# Binder design review: cold-shock protein from Actinomycetota

The target is a cold-shock protein from Actinomycetota; the sequence may be one domain of it.

Target sequence: MQATVFSHAPDSPTVVVTDDGLRLQAQPHVFAASGLRFVRPGQRVSITVEDGVVTRLWIVGIGDGETIG

Starting design, an 89-residue minibinder: SKHLSETQIQSVIDNVANFIKFNRKYKGPPTAKQIADFWIGFFKDNLGFRPSQAQKNIINDYAKEMAKIFGESKLRRVIREAVLKVLSQ

The predicted pose of the binder on its target:
């Protein structure tokens, strides 16, 4: 599903807001697994959610699971 | 590195449009400078693309126009035009 970064800081949960206005968190290890160094408030991200928490986060077209070279 | 795939171009369009819409809803309308800074930052931090001064000038000029556009379809068309012009430099 799609969401927008609400806040991000080193070693803190990344807060995202879904298009329906639901606020969710990605713990620091979830963000680290994305391979992204940094995200900004307002960036559009793809997420997976399990039990009310973000379990995966990525940006479409940037390390989004397709293996190319 | 200076070449962006179609998927990367679409990602720039989506993120710049989303930044503008999100700030209008949650944080107040972004200025042209905030739009340009977001766009330049996305290029550098997420795409590894460092725009030249000429490319930054184009980004800044288009950001002024984007700040005044409230229709999503028109906004996305202007962003796409801007991205393609930047990449043509």
């Amino acid at each position: 599903m799609q969401a927008t970064v609400f806040s991000h800081a080193p070693d803190s949960p990344t807060v995202v807001v879904t298009d329906d206005g639901l606020r969710l968190q990605a713990q620091p290890h979830v963000f680290a697994a994305s391979g992204l160094r940094f995200v900004r408030p307002g960036q559009r991200v793809s997420i997976t959610v399990e039990d009310g928490v973000v379990t995966r986060l990525w940006i479409v077209g940037i390390g989004d699971g397709e293996t190319i070279g | 590195s200076k070449h962006l795939s179609e998927t990367q171009i679409q990602s720039v369009i989506d993120n710049v449009a989303n930044f503008i819409k999100f700030n209008r809803k949650y944080k107040g309308p972004p200025t042209a400078k905030q739009i340009a800074d977001f766009w330049i930052g996305f290029f550098k931090d997420n795409l590894g693309f460092r725009p030249s001064q000429a490319q930054k000038n184009i980004i800044n000029d288009y950001a002024k126009e984007m700040a005044k556009i409230f229709g999503e379809s028109k906004l996305r068309r202007v962003i796409r035009e801007a991205v393609l012009k930047v990449l043509s430099q």

No assay stands behind this document: the structures and the binding outcomes alike are computed predictions.

## Helix 1 along the target's strands

The first candidate carries Gln8Arg, on helix 1 of the binder. It is expected to leave affinity about where it was, so the starting design remains the baseline. Gln8 makes only slight contact with the target's Gly61. Arg8 is modelled with a hydrogen bond to the backbone of Gly61 and a salt bridge with the target's Glu66. Opposite charges suit each other here, yet the added contacts bring no predicted gain, and the model does not show why.

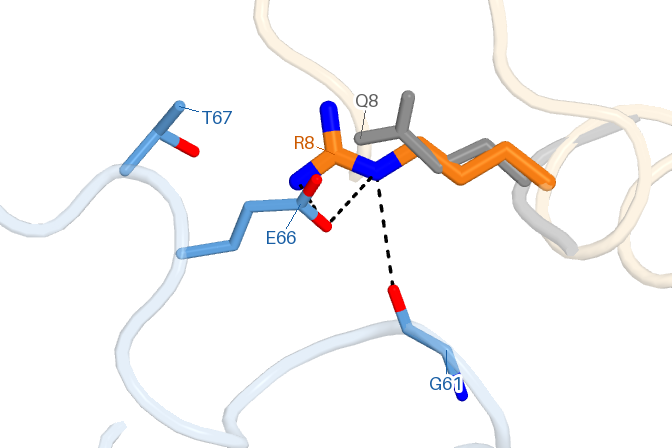
Close-up of Gln8Arg, with the old side chain in gray, the new one in orange and the target's Gly61, Glu66 and Thr67 in blue. Only one of the repeated predictions is pictured each time, with dashes for its possible hydrogen bonds; the text goes by what most predictions agree on, which may be fewer bonds.

The mutation in the following candidate is Asn18Ser, further along helix 1. It is expected to enhance affinity strongly, and it becomes the baseline. Asn18 hydrogen-bonds to the target's Thr4 and Arg44 and to the backbone of Gly42, and lies against Arg44. Ser18 gives up the hydrogen bond to Arg44 but keeps the rest. Around it, the binder's Asn15 now packs against Arg44, Phe22 against Pro41 and Tyr26 against Phe6, while Phe38 loses its contact with Gly42. A likely reason is size: the smaller polar side chain may let its neighbors on helix 1 meet the target more fully.

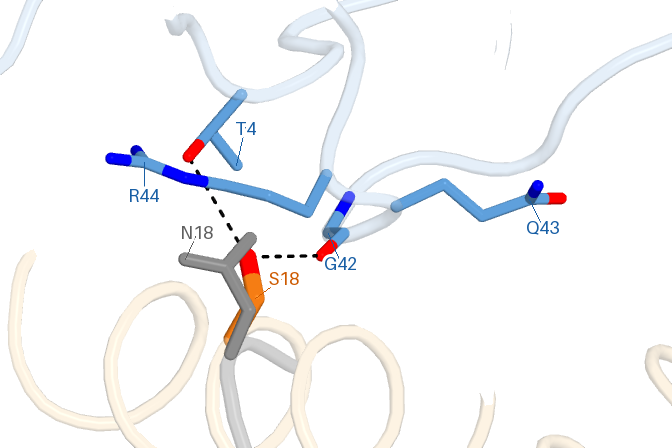
Close-up of Asn18Ser beside the target's Thr4, Gly42, Gln43 and Arg44.

Phe22Ala changes a helix 1 residue one turn beyond Ser18. Affinity is expected to fall sharply, and the baseline stays. In the baseline, Phe22 rests on the target's Thr4, Phe6, Pro41 and Gly42. With Ala22 the model no longer settles on a reliable placement for the binder, so there are no new contacts to read. The probable cause is the loss of a large nonpolar side chain from a surface that it covers.

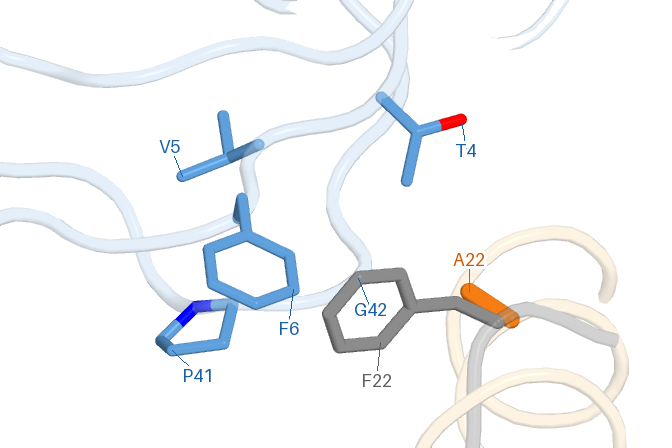
Close-up of Phe22Ala near the target's Thr4, Val5, Phe6, Pro41 and Gly42.

At the same position, another candidate has Phe22Asp. This mutation, too, is expected to reduce affinity by a large margin, and it is not carried forward. The aromatic contacts with Thr4, Phe6, Pro41 and Gly42 are again what is at stake, and again the predicted complex is too uncertain to interpret. Asp22 is both smaller than phenylalanine and charged, which probably suits a largely nonpolar patch poorly.

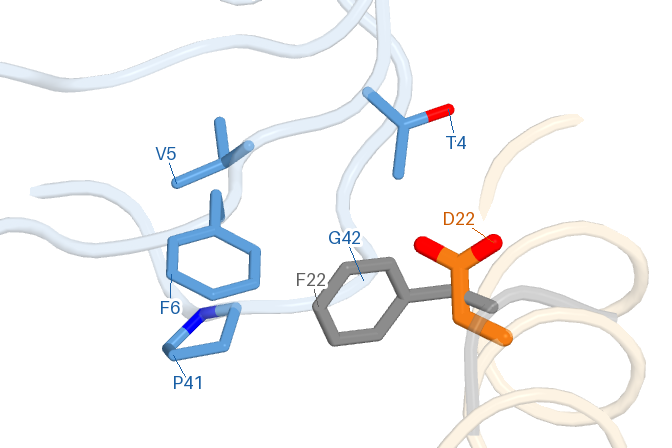
Close-up of Phe22Asp near the target's Thr4, Val5, Phe6, Pro41 and Gly42.

Ser18Ala removes little more than a hydroxyl group from the baseline's residue 18. Even so, it is expected to reduce affinity greatly, and Ser18 stays. Ser18 hydrogen-bonds to the target's Thr4 and to the backbone of Gly42, and touches Arg44. Alanine's side chain can make no hydrogen bonds, and the model loses confidence in how the binder docks. Since the two side chains are close in size, the missing polarity is the likely reason.

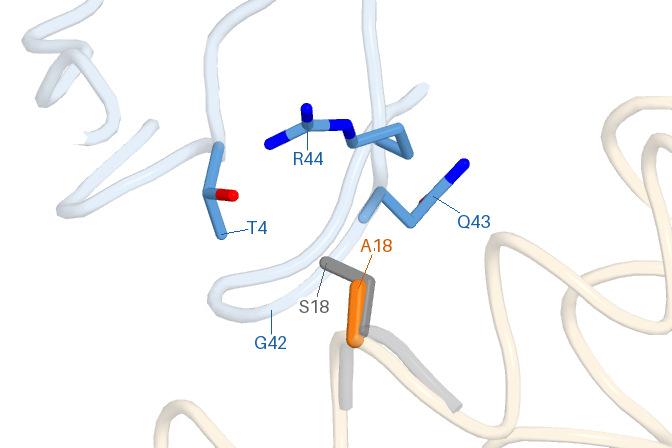
Close-up of Ser18Ala beside the target's Thr4, Gly42, Gln43 and Arg44.

Asn15Tyr lies one turn before Ser18 on helix 1. The candidate is expected to have much lower affinity, leaving the baseline unchanged. Asn15 hydrogen-bonds to the backbone of the target's Arg44 and packs against the same residue. No dependable arrangement is predicted for Tyr15. Tyrosine is also polar, so its bulk is the more likely problem at a position where asparagine already fits.

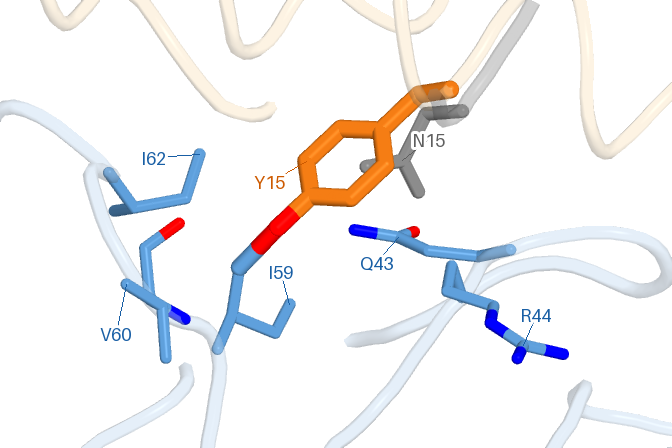
Close-up of Asn15Tyr near the target's Gln43, Arg44, Ile59, Val60 and Ile62.

## Helix 2 at Arg40, and the flank of helix 1

Gly41Pro is on helix 2 of the binder, beside the target's Arg40. It is expected to reduce affinity, and the baseline holds. The backbone of Gly41 hydrogen-bonds to Arg40; Pro41 has only a marginal contact there. Two other contacts vanish: Phe42 against the target's Ile59, and the salt bridge between Asp45 and Arg40. Proline tends to disturb helices, which may be why the losses spread to neighboring residues.

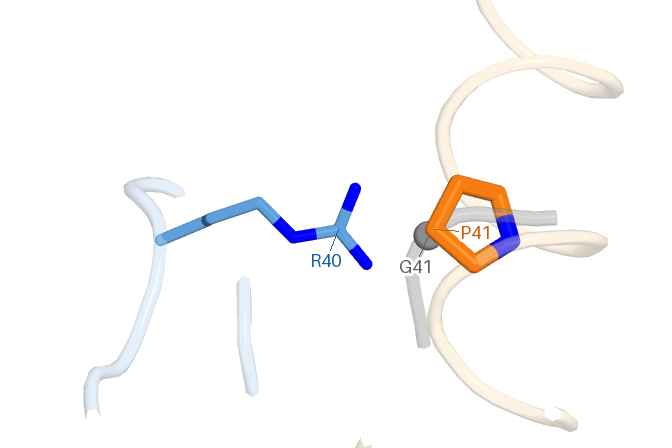
Close-up of Gly41Pro beside the target's Arg40.

In the candidate with Asp14Trp, a small acidic residue on helix 1 gives way to a large aromatic one. Affinity is expected to drop, so Asp14 is kept. Asp14 only grazes the target's Arg44, whereas Trp14 packs against both Arg44 and Val60. The contacts therefore improve while the prediction worsens. Losing a negative charge close to a positively charged arginine may contribute, but the model does not settle the matter.

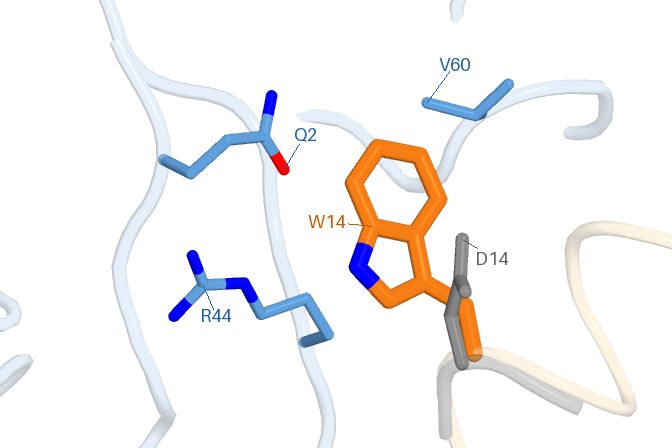
Close-up of Asp14Trp near the target's Gln2, Arg44 and Val60.

Ser18Leu puts a larger, nonpolar side chain at residue 18. The expected effect is a large reduction in affinity, and the baseline remains as it was. The contacts at risk are the hydrogen bonds to Thr4 and to the backbone of Gly42, along with the packing on Arg44. With Leu18 the binder's position cannot be predicted with confidence. Like alanine, leucine lacks a side chain that can hydrogen-bond, and it is bulkier as well.

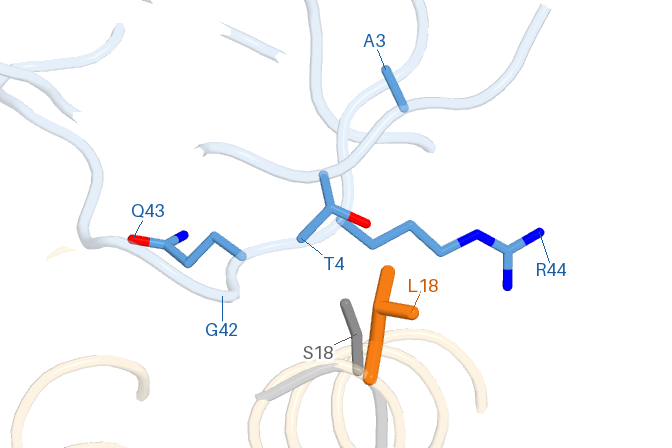
Close-up of Ser18Leu near the target's Ala3, Thr4, Gly42, Gln43 and Arg44.

## Helix 2 over Gln43 and the isoleucines

Asn46His is on helix 2, facing the target's Gln43. This mutation is expected to enhance affinity, and the baseline now includes it. Asn46 hydrogen-bonds to Gln43 and to the backbone of the target's Phe38. His46 keeps the bond to Gln43, gives up the one to Phe38, and packs against Ile59 and Ile62. Elsewhere, the binder's Phe38 loses its contact with Arg40. Histidine's ring probably helps because it can cover nonpolar side chains while remaining polar enough for Gln43.

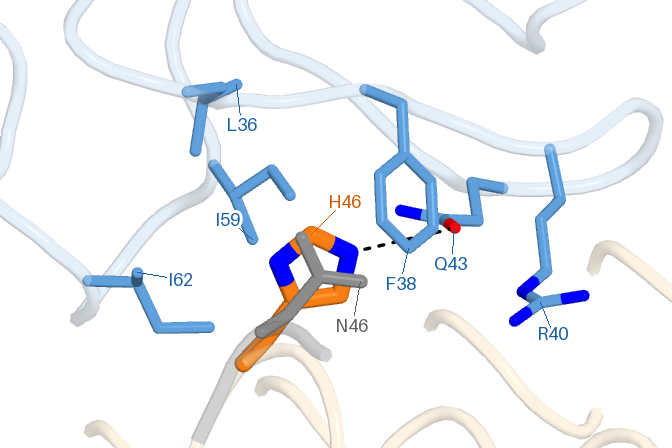
Close-up of Asn46His near the target's Leu36, Phe38, Arg40, Gln43, Ile59 and Ile62.

Lys44Arg exchanges one positively charged residue for another on helix 2. Affinity is expected to improve, and Arg44 of the binder joins the baseline. Lys44 has no lasting contact with the target. The binder's Arg44 comes close to the target's Arg40, which carries the same charge and would ordinarily be an unfavorable neighbor. The contacts do not explain the gain.

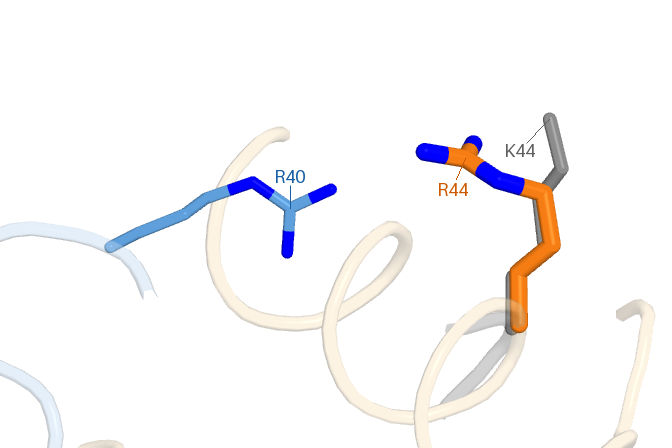
Close-up of Lys44Arg beside the target's Arg40.

Asp45Ser changes the next residue along helix 2. It is expected to reduce affinity, so Asp45 stays in the baseline. Asp45 forms a salt bridge with the target's Arg40, packs against Phe38, and makes a hydrogen bond to Arg37 through its own backbone. Ser45 retains only the packing on Phe38, although the binder's Asp14 gains a contact with the target's Arg44. The lost charge pairing with Arg40 is a likely reason, since serine is uncharged.

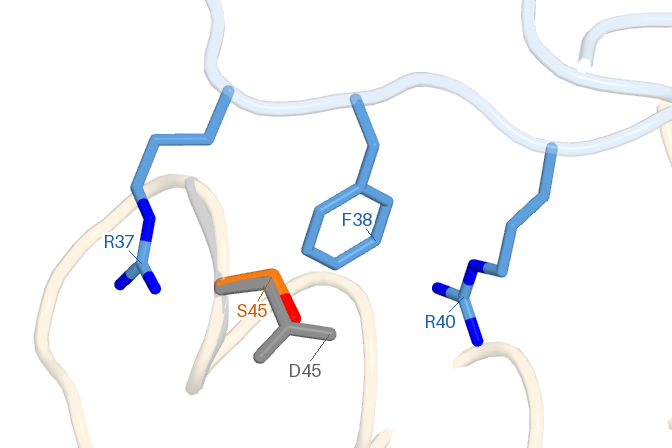
Close-up of Asp45Ser near the target's Arg37, Phe38 and Arg40.

## Helix 4, and helix 2 revisited

Ala82Met is on helix 4, away from the interface. Affinity is nevertheless expected to decrease, and the baseline is unchanged. Neither Ala82 nor Met82 has a steady contact with the target. The only noted difference is that the binder's Phe38 now packs against the target's Arg40, which would not by itself suggest a loss. The contacts leave this result unexplained.

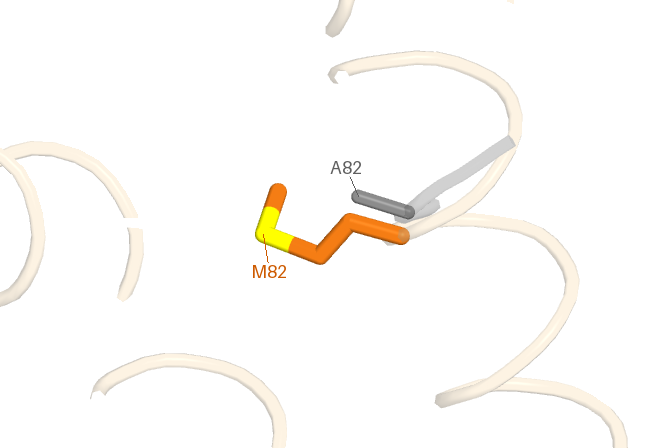
Close-up of Ala82Met, with no target residue close enough to be drawn.

His46Val returns to the position facing Gln43. A large fall in affinity is expected, and His46 is retained. In the current baseline, His46 hydrogen-bonds to the target's Gln43 and packs against Ile59. Val46 packs against both Ile59 and Ile62 but has no hydrogen bond to Gln43. Nonpolar contact alone thus appears insufficient here, probably because valine's side chain offers nothing polar to Gln43.

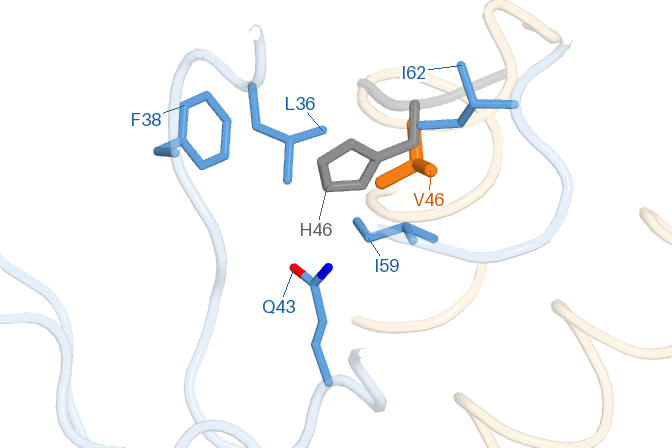
Close-up of His46Val near the target's Leu36, Phe38, Gln43, Ile59 and Ile62.

Gly41Lys places a long, charged side chain where helix 2 passes the target's Arg40. The candidate is expected to bind far more weakly, and glycine stays. Gly41 now has only a slight contact with Arg40, and the model finds no trustworthy placement once Lys41 is present. Bulk is a plausible cause, as glycine is the smallest residue and proline, also larger, is predicted to be unfavorable here too.

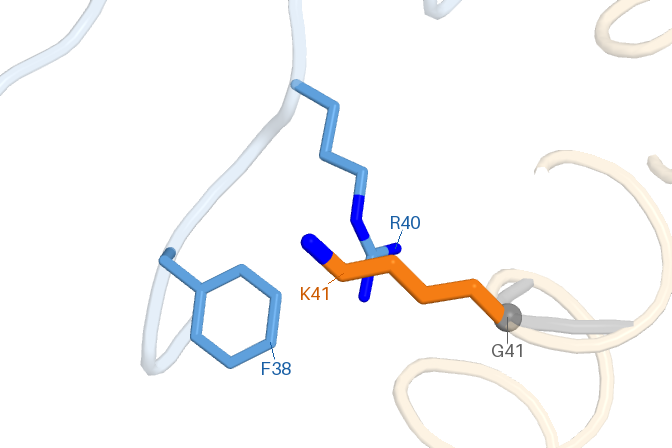
Close-up of Gly41Lys, laid onto the earlier design's pose, near the target's Phe38 and Arg40.

## Helix 3, and the aromatic position on helix 1

Glu65Lys reverses a charge on helix 3. No real change in affinity is expected, and the baseline keeps Glu65. Neither side chain makes steady contact with the target, which fits the flat outcome.

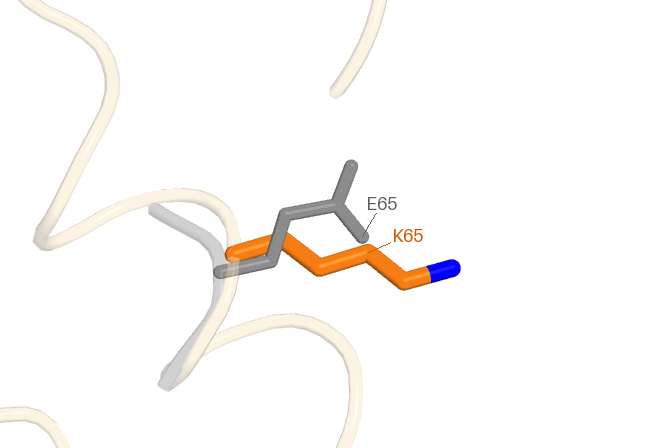
Close-up of Glu65Lys, with no target residue close enough to be drawn.

Phe22Leu keeps residue 22 nonpolar but removes its aromatic ring. Affinity is expected to suffer a large loss, and Phe22 remains. Leu22 still packs against the target's Thr4, Phe6, Pro41 and Gly42, just as phenylalanine does. Other binder residues even gain contacts: Asp14 with Arg44, Asn15 with Gln43, and Phe19 with Gly42. The list of contacts does not account for the loss, though the missing aromatic ring may.

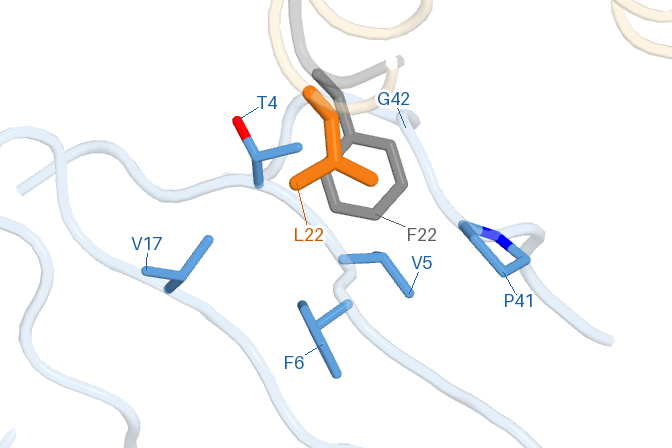
Close-up of Phe22Leu near the target's Thr4, Val5, Phe6, Val17, Pro41 and Gly42.

Phe22Met tests a longer, flexible nonpolar side chain at the same place. This mutation is expected to reduce affinity severely, and the baseline stands. Met22 still touches Thr4, Phe6 and Gly42 but no longer reaches Pro41. It resembles leucine in being nonpolar without a ring, so an aromatic preference remains the simplest inference.

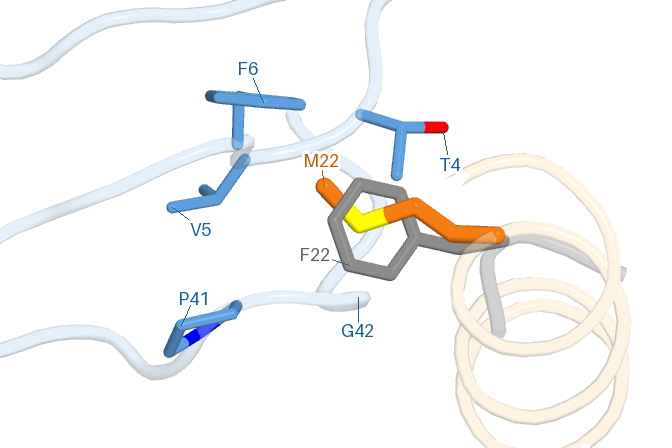
Close-up of Phe22Met near the target's Thr4, Val5, Phe6, Pro41 and Gly42.

## The resulting design

The best design overall carries three mutations relative to the start: Asn18Ser, Asn46His and Lys44Arg. Together they are expected to enhance affinity strongly, and the interface is predicted with confidence.

Final design: SKHLSETQIQSVIDNVASFIKFNRKYKGPPTAKQIADFWIGFFRDHLGFRPSQAQKNIINDYAKEMAKIFGESKLRRVIREAVLKVLSQ

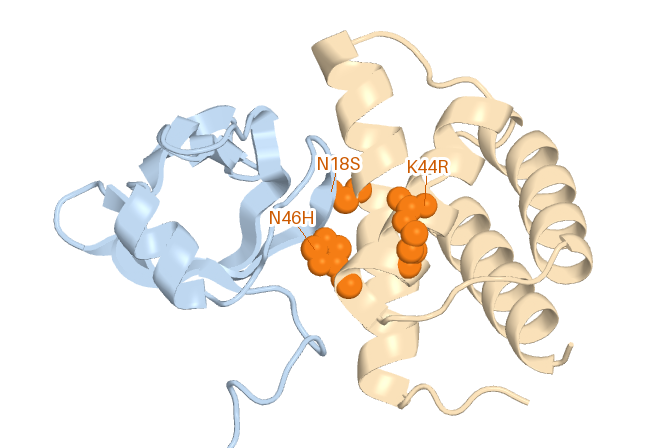
The whole final complex, with the target in pale blue, the binder in pale orange and the side chains that differ from the start as orange spheres.

## What this target wants from a binder

The predictions favor two binder helices that share the work. On helix 1, position 22 calls for phenylalanine over the target's Thr4, Phe6, Pro41 and Gly42; alanine, aspartate, leucine and methionine are all expected to cost much affinity. Position 18 favors a small side chain that can hydrogen-bond to Thr4 and the backbone of Gly42. Serine is preferred to asparagine, and both nonpolar replacements do badly. Position 15 favors asparagine at Arg44 over the bulkier tyrosine.

On helix 2, position 46 favors a side chain that pairs polarity for Gln43 with a surface for the isoleucines, as histidine does; valine supplies only the second. Position 45 favors an acid facing Arg40. Position 41 is best left as glycine, and arginine is preferred to lysine at position 44, for reasons the contacts leave open.

Some contacts remain untested by mutation: Ser11 with the backbone of Val60, Tyr26 with Phe6 and Val17, and Leu47 with Ile62. They are reasonable to preserve, but their individual worth is unknown.

The predictions advise against bulk at positions 15 and 41, and against giving up hydrogen bonds at 18 and 46. They also caution against judging a mutation by its contacts alone: Gln8Arg, Asp14Trp and Phe22Leu all keep or add contacts without any expected gain, and Ala82Met is expected to do harm without touching the target.